Designing an antibody against a NIL domain-containing protein

A glutamate projects from a loop just past a helix, meeting arginine and lysine side chains of the starting antibody. It marks our site on the target, a NIL domain-containing protein from Chloroflexota.

Target sequence: MVTRNLRLNYPPTLAGRPVLQELIRSFELKVNLRQAHITLEEGWLEASVEGDPREIARAIAWLESEGVKVDQLGET

Starting antibody Fv: VH: DVQLQESGPGLVKPSQSLSLTCSVTGYPVAEGKGWNWIRQFPGNKLEWMGYIDRDEDTDYNPSLKNRVSITRDTSKNQFFLKLNSVTAEDTARYYCTRMLLYYNYWGQGTLVTVSA VL: DIVMTQSQKFMSTSVGDRVSITCKASQNIYRQVAWYQQKPGQSPKLLIYSASSRNTGVPDRFTGSGSGTDFTLTINNMKSEDLADYFCQQLFGDLITFGAGTKLELK

Predicted starting complex, target first:
């Protein structure tokens, strides 16, 4: 079990999509929202995810396949 | 590998409550998400009934009009379905599942008939 | 509620054929669709998740495609063991909902 800090960067085409809820419901992870910045021109969330490293990797891959750019900010 | 097994009465009279048990092996119910009840009616229609989370948070299909409750007993590694005020339209095969994007396990299902 | 519509209840096919089963969502669900196979007397078995990802152990002849509202499960080189009911499922909304199913039959 590890904790990783992620920044989820949204293109405008995903505005209004509840990506955080989908992440929470789809994966065996504990997710804590740390910061959010949503405007008409840009959107990102910073969240910590806690779980099995393989599940975290699956979640990152899934986010990227759905069009979310994921920056890994490190473990804390 | 996770295995799920449903158990409970196969026959229930109208207006009574339907109670089912899901026995889980291979993973602790207390530590996992995605513990669902799904039923399949005659004619094969599938209906999600609700789920219970590892923190006992629940979410239910509103079409069941608050007749449903899902609970768990982590000491027995089981979770439960209760459906109140049943009618013949609740006759179905009831499945317990573990369902997340990457985890998809179903029990064999148990047939419950509601008849006068 | 997000309604998942499988417009064909039955499809006749032959061994070796390419079969396409369709599913339409009542609203944009992005790629949040799964496909299940169910044989008589068995529980549903996951084939495809996230519109196009095959579950472990699912043969290559099963492919999923689509996004938004229109989704397709395709079986290439149909085999007799593929005769079953097929259901689509959405995981996008607050509710989980399923299509009514499509039954594959031999001609």
């Amino acid at each position: 079990m590890v904790t990783r800090n992620l920044r989820l960067n949204y293109p405008p085409t995903l505005a209004g999509r509840p990506v955080l809820q989908e992440l929470i419901r789809s994966f065996e992870l504990k997710v804590n929202l740390r910061q959010a910045h949503i405007t008409l021109e840009e959107g990102w969330l910073e969240a910590s995810v806690e779980g099995d490293p393989r599940e975290i990797a699956r979640a990152i891959a899934w986010l990227e396949s759905e069009g979310v750019k994921v920056d890994q900010l490190g473990e804390t | 590998d996770v295995q799920l097994q449903e158990s409970g009465p196969g026959l229930v009279k109208p207006s009574q409550s339907l109670s089912l048990t899901c026995s889980v092996t291979g993973y602790p119910v207390a530590e996992g998400k995605g513990w669902n009840w799904i039923r399949q009616f005659p004619g094969n229609k599938l209906e999600w009934m609700g789920y219970i989370d590892r923190d006992e948070d629940t979410d239910y299909n509103p079409s069941l009009k608050n007749r449903v409750s899902i609970t768990r007993d982590t000491s027995k590694n089981q979770f439960f379905l209760k459906l109140n005020s049943v009618t013949a339209e609740d006759t179905a095969r009831y499945y317990c599942t573990r369902m997340l994007l990457y985890y998809n396990y179903w029990g064999q299902g148990t047939l419950v008939t509601v008849s006068a | 509620d997000i309604v998942m519509t499988q417009s064909q209840k039955f499809m006749s096919t032959s061994v070796g054929d390419r079969v396409s089963i369709t599913c339409k969502a009542s609203q944009n669900i992005y790629r949040q669709v799964a496909w299940y196979q169910q044989k008589p007397g068995q529980s549903p078995k996951l084939l495809i998740y996230s519109a196009s990802s095959r579950n472990t152990g699912v043969p290559d002849r099963f492919t999923g495609s689509g996004s938004g509202t229109d989704f397709t499960l395709t079986i290439n080189n149909m085999k007799s063991e593929d005769l079953a009911d097929y259901f689509c499922q959405q995981l996008f909304g607050d509710l989980i909902t399923f299509g009514a199913g499509t039954k594959l039959e031999l001609k």

Every structure and outcome here comes from computation, not from measurement. Antibody residues carry VH or VL, while unprefixed residues are the target's. Numbering runs sequentially along each chain, without an antibody scheme. Each variant is made from and compared with the baseline, the best design so far.

Problem: VL Q32 hydrogen-bonds to E22. Is the VL Q32M variant predicted to be the better binder?

Solution: No, predicted worse, with no reliable placement on the target. Methionine cannot replace that hydrogen bond, which may matter in this background.

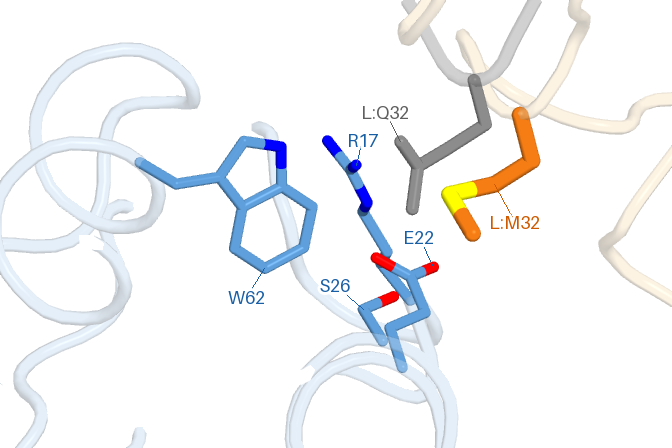
VL Q32M near R17, E22, S26 and W62, with the old side chain gray, the new orange and target residues blue. These views use one predicted model apiece and draw its polar contacts as dashes; the text goes by what most predictions agree on, which may be fewer bonds.

Problem: VH R54 forms a salt bridge with E28 and hydrogen-bonds to the L29 backbone. Is predicted binding lost with VH R54W?

Solution: No, a gain is predicted, and this becomes the baseline. The tryptophan lies against E28, L29 and K30. VH Y27 gains a hydrogen bond to E28, while VH K33 loses its bond to L29. Broad packing may suit this loop better than another positive charge.

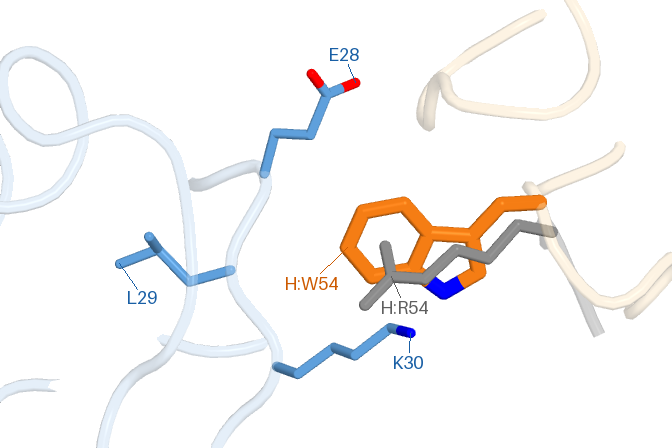
VH R54W beside E28, L29 and K30.

Problem: VH L101 touches S26, F27 and W62, bonding backbone to backbone with S26. VL L91 grazes R25, to which the VL G93 backbone hydrogen-bonds. Does VH L101M + VL L91R + VL G93S sacrifice predicted strength?

Solution: No, predicted strength is roughly preserved, and the baseline stays. The main contacts persist, and VL R91 adds a backbone hydrogen bond to R25, without evident net benefit.

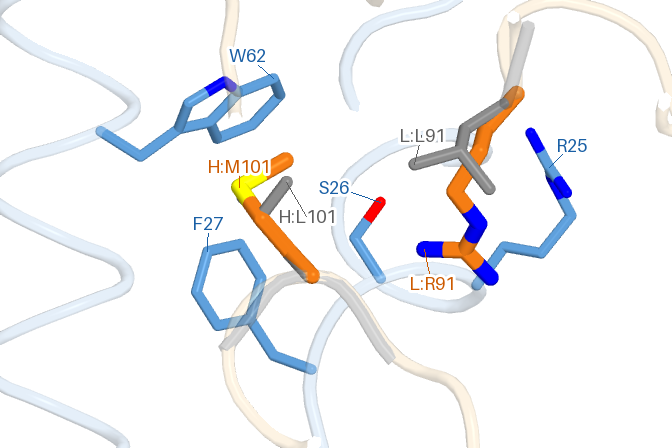
VH L101M + VL L91R with R25, S26, F27 and W62.

Problem: VH L100 rests against S26 and E28, while VH Y103 hydrogen-bonds to E55 and R58. Is modelled binding tighter or looser after VH L100H + VH Y103S?

Solution: Much looser, the model predicts, and no trustworthy pose emerges. Losing hydrophobic packing could explain this, but either edit might be responsible.

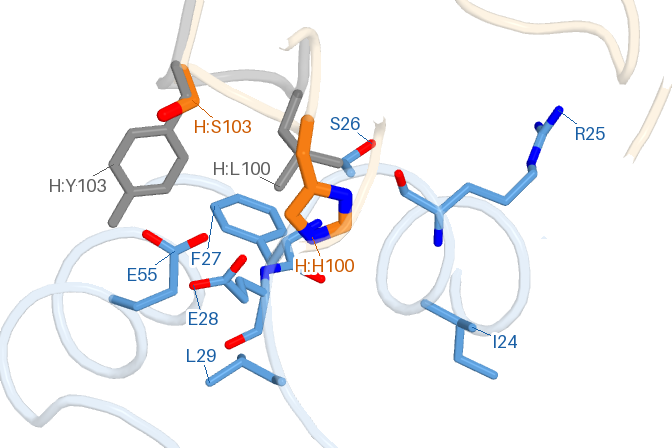
VH L100H + VH Y103S overlaid on the baseline pose, near S26, E28 and E55.

Problem: VH L101 meets S26, F27 and W62, whereas VL N55 has no stable target contact. Would VH L101M + VL N55H be expected to outcompete the baseline?

Solution: Yes, plausibly it would, and both edits carry forward. Methionine keeps leucine's contacts. VH L100 now reaches F27 and VH Y103 reaches E28, while VH Y102 leaves F27 and VL D94 loses its Q21 hydrogen bond. Repacking of CDR-H3 may help, though neither edit is isolated.

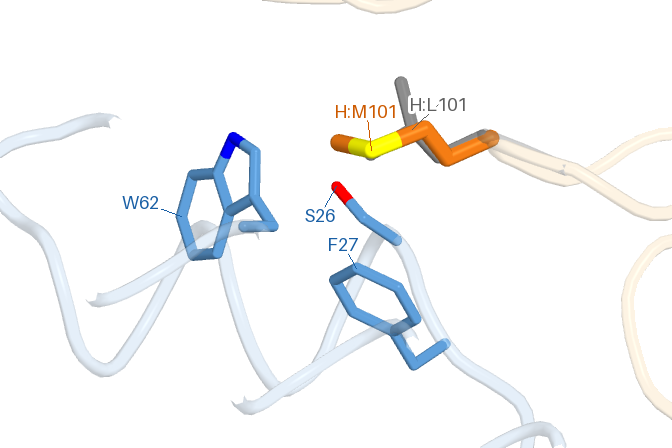
VH L101M beside S26, F27 and W62.

Problem: VH Y102 leans on R58. Is VH Y102Q predicted to bind better?

Solution: No, predicted worse. Glutamine hardly reaches R58, and VH M101 loses its backbone bond to S26. The aromatic ring may brace this antibody loop.

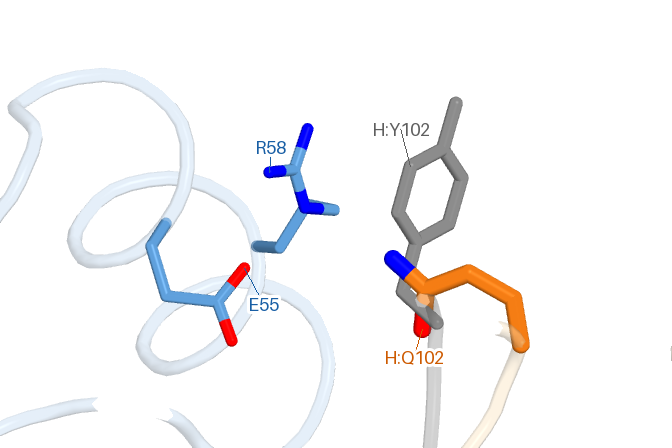
VH Y102Q near E55 and R58.

Problem: VH R98 forms a salt bridge with E28, VH Y102 contacts R58, and VL S50 skims W62 and E66. Is predicted binding lost with VH R98H + VH Y102E + VL S50Y?

Solution: Yes, predicted binding declines sharply. VL Y50 hydrogen-bonds to R17 and E22 and touches W62, but VH H98 offers E28 only a hydrogen bond, and VH E102 makes no lasting contact. The VH losses probably outweigh the additions.

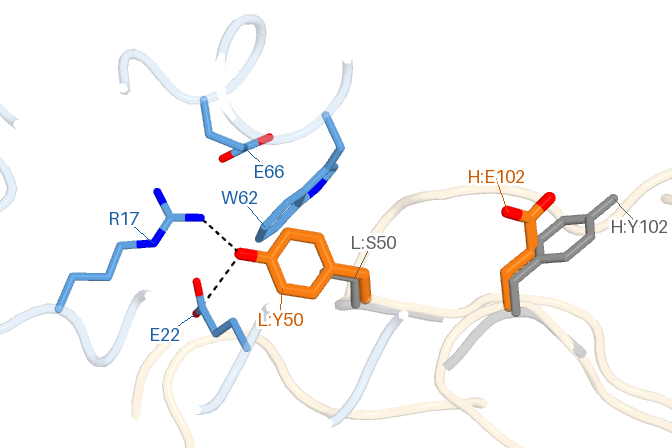
VL S50Y + VH Y102E with R17, E22, W62 and E66, the baseline overlaid on the new pose.

Problem: VH Y103 touches E28 and E55 and hydrogen-bonds to R58. VL F92 touches E22, its backbone bonding to R25. Does VH Y103R + VL F92V sacrifice predicted strength?

Solution: Yes, predicted strength is sacrificed. VH R103 pairs with E55 but approaches the positive R58, and VL V92 contacts P18 instead. Repulsion may contribute, as may the lost salt bridge between VL D94 and R25.

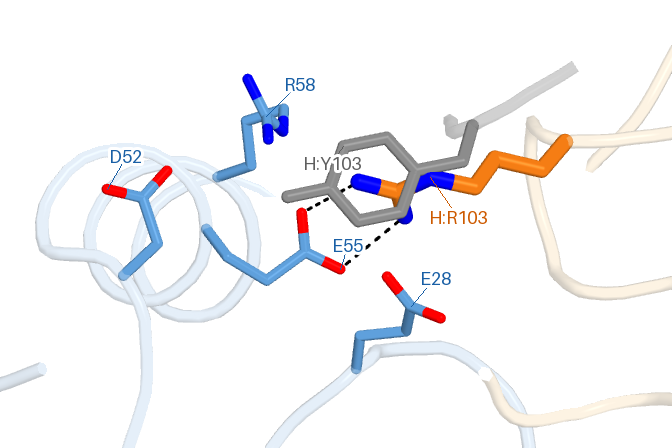
VH Y103R among E28, D52, E55 and R58.

Problem: VH Y51 and VH E56 lack stable target contacts, and VL Q32 hydrogen-bonds to E22. Is modelled binding tighter or looser after VH Y51R + VH E56G + VL Q32M?

Solution: Tighter, by prediction, making this the baseline. VL M32 settles against W62, VL R31 gains contact with S65 and a backbone bond to E66, and VH K33 regains L29. VH Y27 and VH W54 leave E28. Since VL Q32M alone hurts the starting design, its effect may depend on other edits, or its companions may compensate.

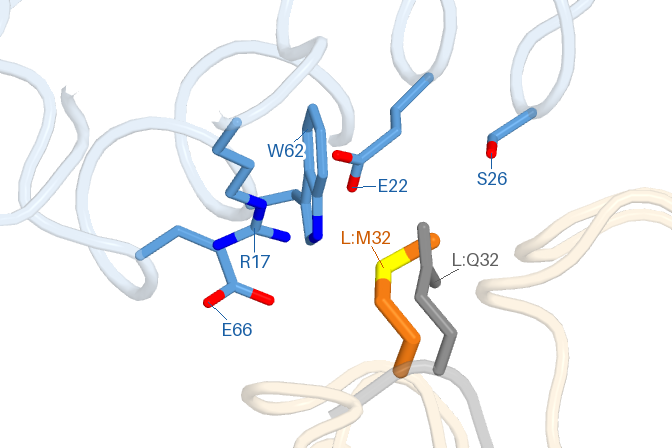
VL Q32M near E22, W62 and E66.

Problem: VH E31 grazes E28, VH K33 hydrogen-bonds to the backbone of I24, F27 and L29, and VL M32 touches W62. Would VH E31N + VH K33V + VL M32Y be expected to outcompete the baseline?

Solution: No, plausibly it would lose badly, and its placement is uncertain. Valine cannot donate lysine's side-chain hydrogen bonds, a possible cause, although the other edits may contribute.

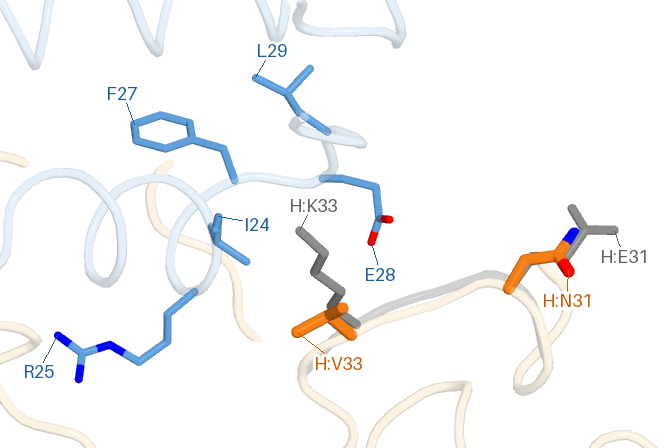
VH E31N + VH K33V overlaid on the baseline pose, near I24, F27, E28 and L29.

Problem: VH Y102 still rests on R58. Is VH Y102R predicted to be the better binder?

Solution: No, predicted far worse. The pose shifts, the arginine lies on S26 and F27, and the VH M101 backbone bond moves from S26 to R25. Again the ring seems to position the loop, and R58 may repel its replacement.

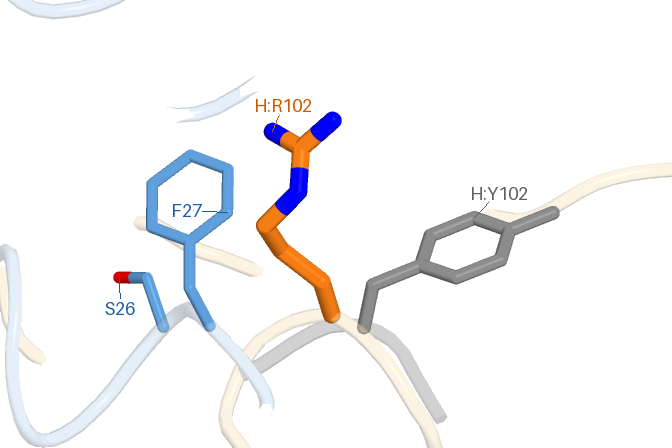
VH Y102R near S26 and F27, the baseline overlaid on the new pose.

Problem: VH Y103 touches E28 and E55 and hydrogen-bonds to R58, while VL Y30 lies against R17. Is predicted binding lost with VH Y103F + VL Y30R?

Solution: Yes, predicted binding falls steeply, leaving no dependable pose. Removing the hydroxyl near R58, placing positive charge near R17, or both could be responsible.

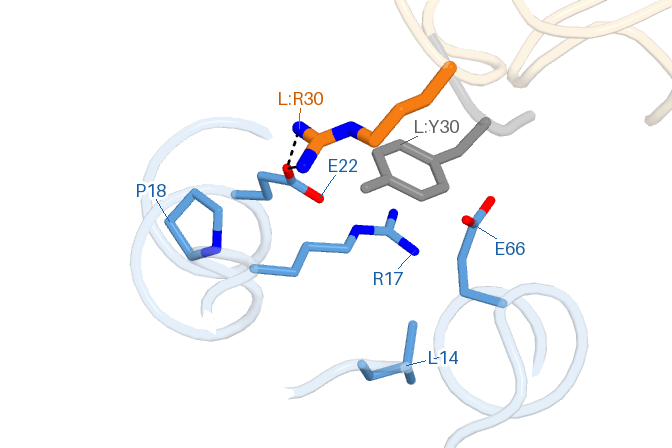
VL Y30R near L14, R17, E22 and E66.

Problem: VH M101 touches S26, F27 and W62, and VL M32 also meets W62. Does VH M101L + VL M32Q sacrifice predicted strength?

Solution: Yes, predicted strength drops. Both restored residues keep these contacts, and VL Q32 regains E22. VL R31 trades its S65 contact and E66 backbone bond for a salt bridge with E66. At least one methionine apparently helps, but the contacts do not clearly explain why.

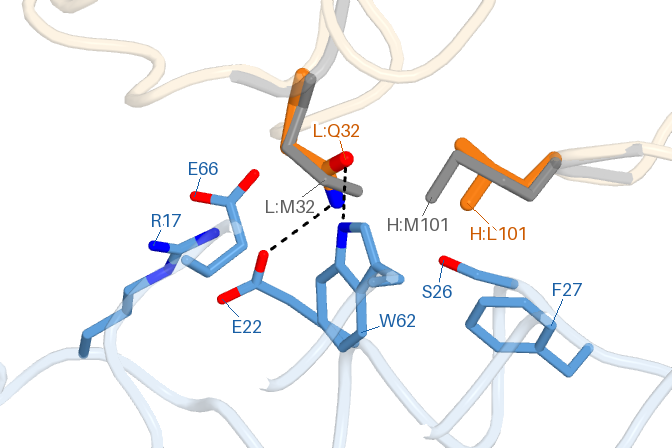
VH M101L + VL M32Q with E22, S26, F27 and W62.

Problem: VH R98 pairs with E28, and VL Y30 touches R17. Is modelled binding tighter or looser after VH R98Y + VL Y30L?

Solution: Looser, the model predicts. VL L30 contacts R17 and E66, while VH Y98 hydrogen-bonds to E28. The missing salt bridge is a reasonable suspect, though never tested alone.

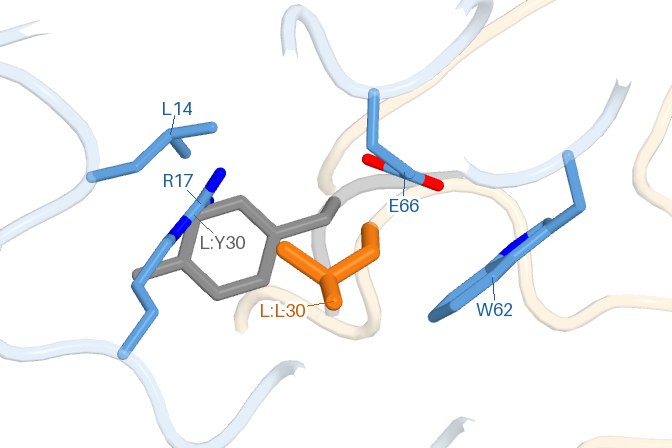
VL Y30L near L14, R17, W62 and E66.

Problem: VH L100 sits against S26 and E28. Would VH L100H be expected to outcompete the baseline?

Solution: No, plausibly it would lose by a wide margin. Histidine only brushes the stretch from R25 to E28, suggesting that a flat, polar ring fits poorly in leucine's place.

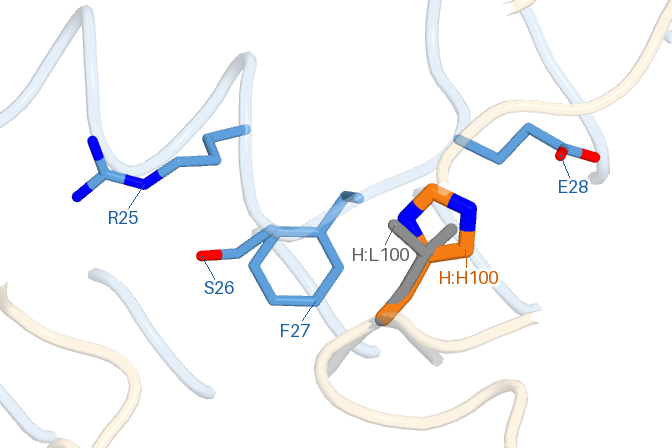
VH L100H beside R25, S26, F27 and E28.

Problem: VH M101 spans S26, F27 and W62. Is VH M101V predicted to bind better?

Solution: No, predicted worse. Valine retains the S26 and F27 contacts but misses W62, probably because it is shorter than methionine or leucine.

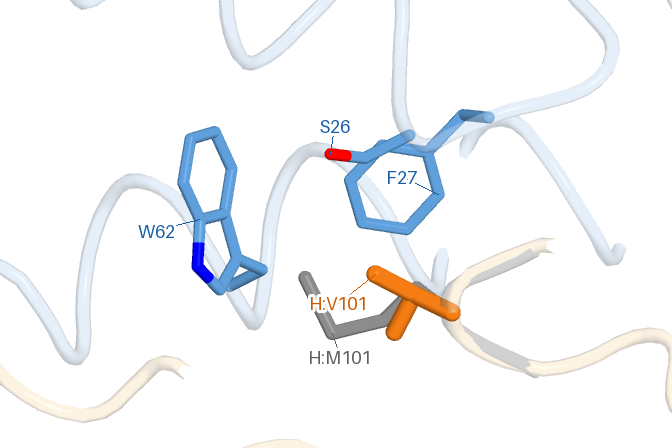
VH M101V with S26, F27 and W62.

Problem: VH K33 bonds to the backbone of I24, F27 and L29, and VH Y103 bonds to R58. Is predicted binding lost with VH K33L + VH Y103F?

Solution: Yes, predicted binding declines greatly, with no credible arrangement of the complex. Both edits remove hydrogen-bonding groups, so either could be the cause.

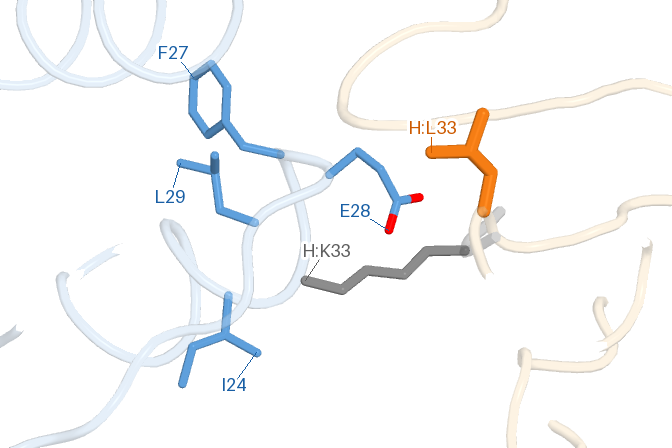
VH K33L overlaid on the baseline pose, near I24, F27, E28 and L29.

The best design carries VH Y51R + R54W + E56G + L101M and VL Q32M + N55H. It is predicted to bind far better than the start, with a confidently modelled interface.

Final sequence: VH: DVQLQESGPGLVKPSQSLSLTCSVTGYPVAEGKGWNWIRQFPGNKLEWMGRIDWDGDTDYNPSLKNRVSITRDTSKNQFFLKLNSVTAEDTARYYCTRMLMYYNYWGQGTLVTVSA VL: DIVMTQSQKFMSTSVGDRVSITCKASQNIYRMVAWYQQKPGQSPKLLIYSASSRHTGVPDRFTGSGSGTDFTLTINNMKSEDLADYFCQQLFGDLITFGAGTKLELK

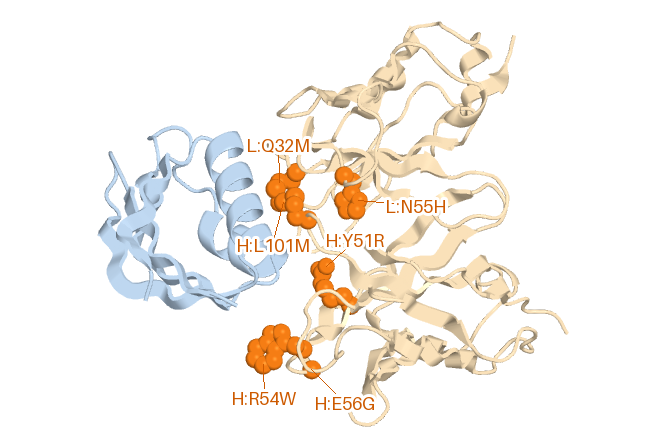
The final complex, with the target pale blue, the antibody pale orange and changed side chains as orange spheres.

The predictions favor a binder that holds the target from I24 to L29. That means lysine at VH 33 for the backbone, arginine at VH 98 for E28 and leucine at VH 100 for packing, though only the leucine is tested alone. They favor a long hydrophobic side chain at VH 101 to reach W62, joined in the final background by methionine at VL 32, and tyrosines at VH 102 and VH 103 beside R58. Tryptophan is preferred to arginine at VH 54, although it is not among the final main contacts.

Around this core, the favored design keeps VL Y30 on R17, VL R31 on S65 and E66, VL F92 on E22, and VL G93 and VL D94 on R25. The predictions argue against positive charge near R58, histidine at VH 100, a short side chain at VH 101, and combinations that strip the charge or hydroxyl from VH K33, VH R98 or VH Y103.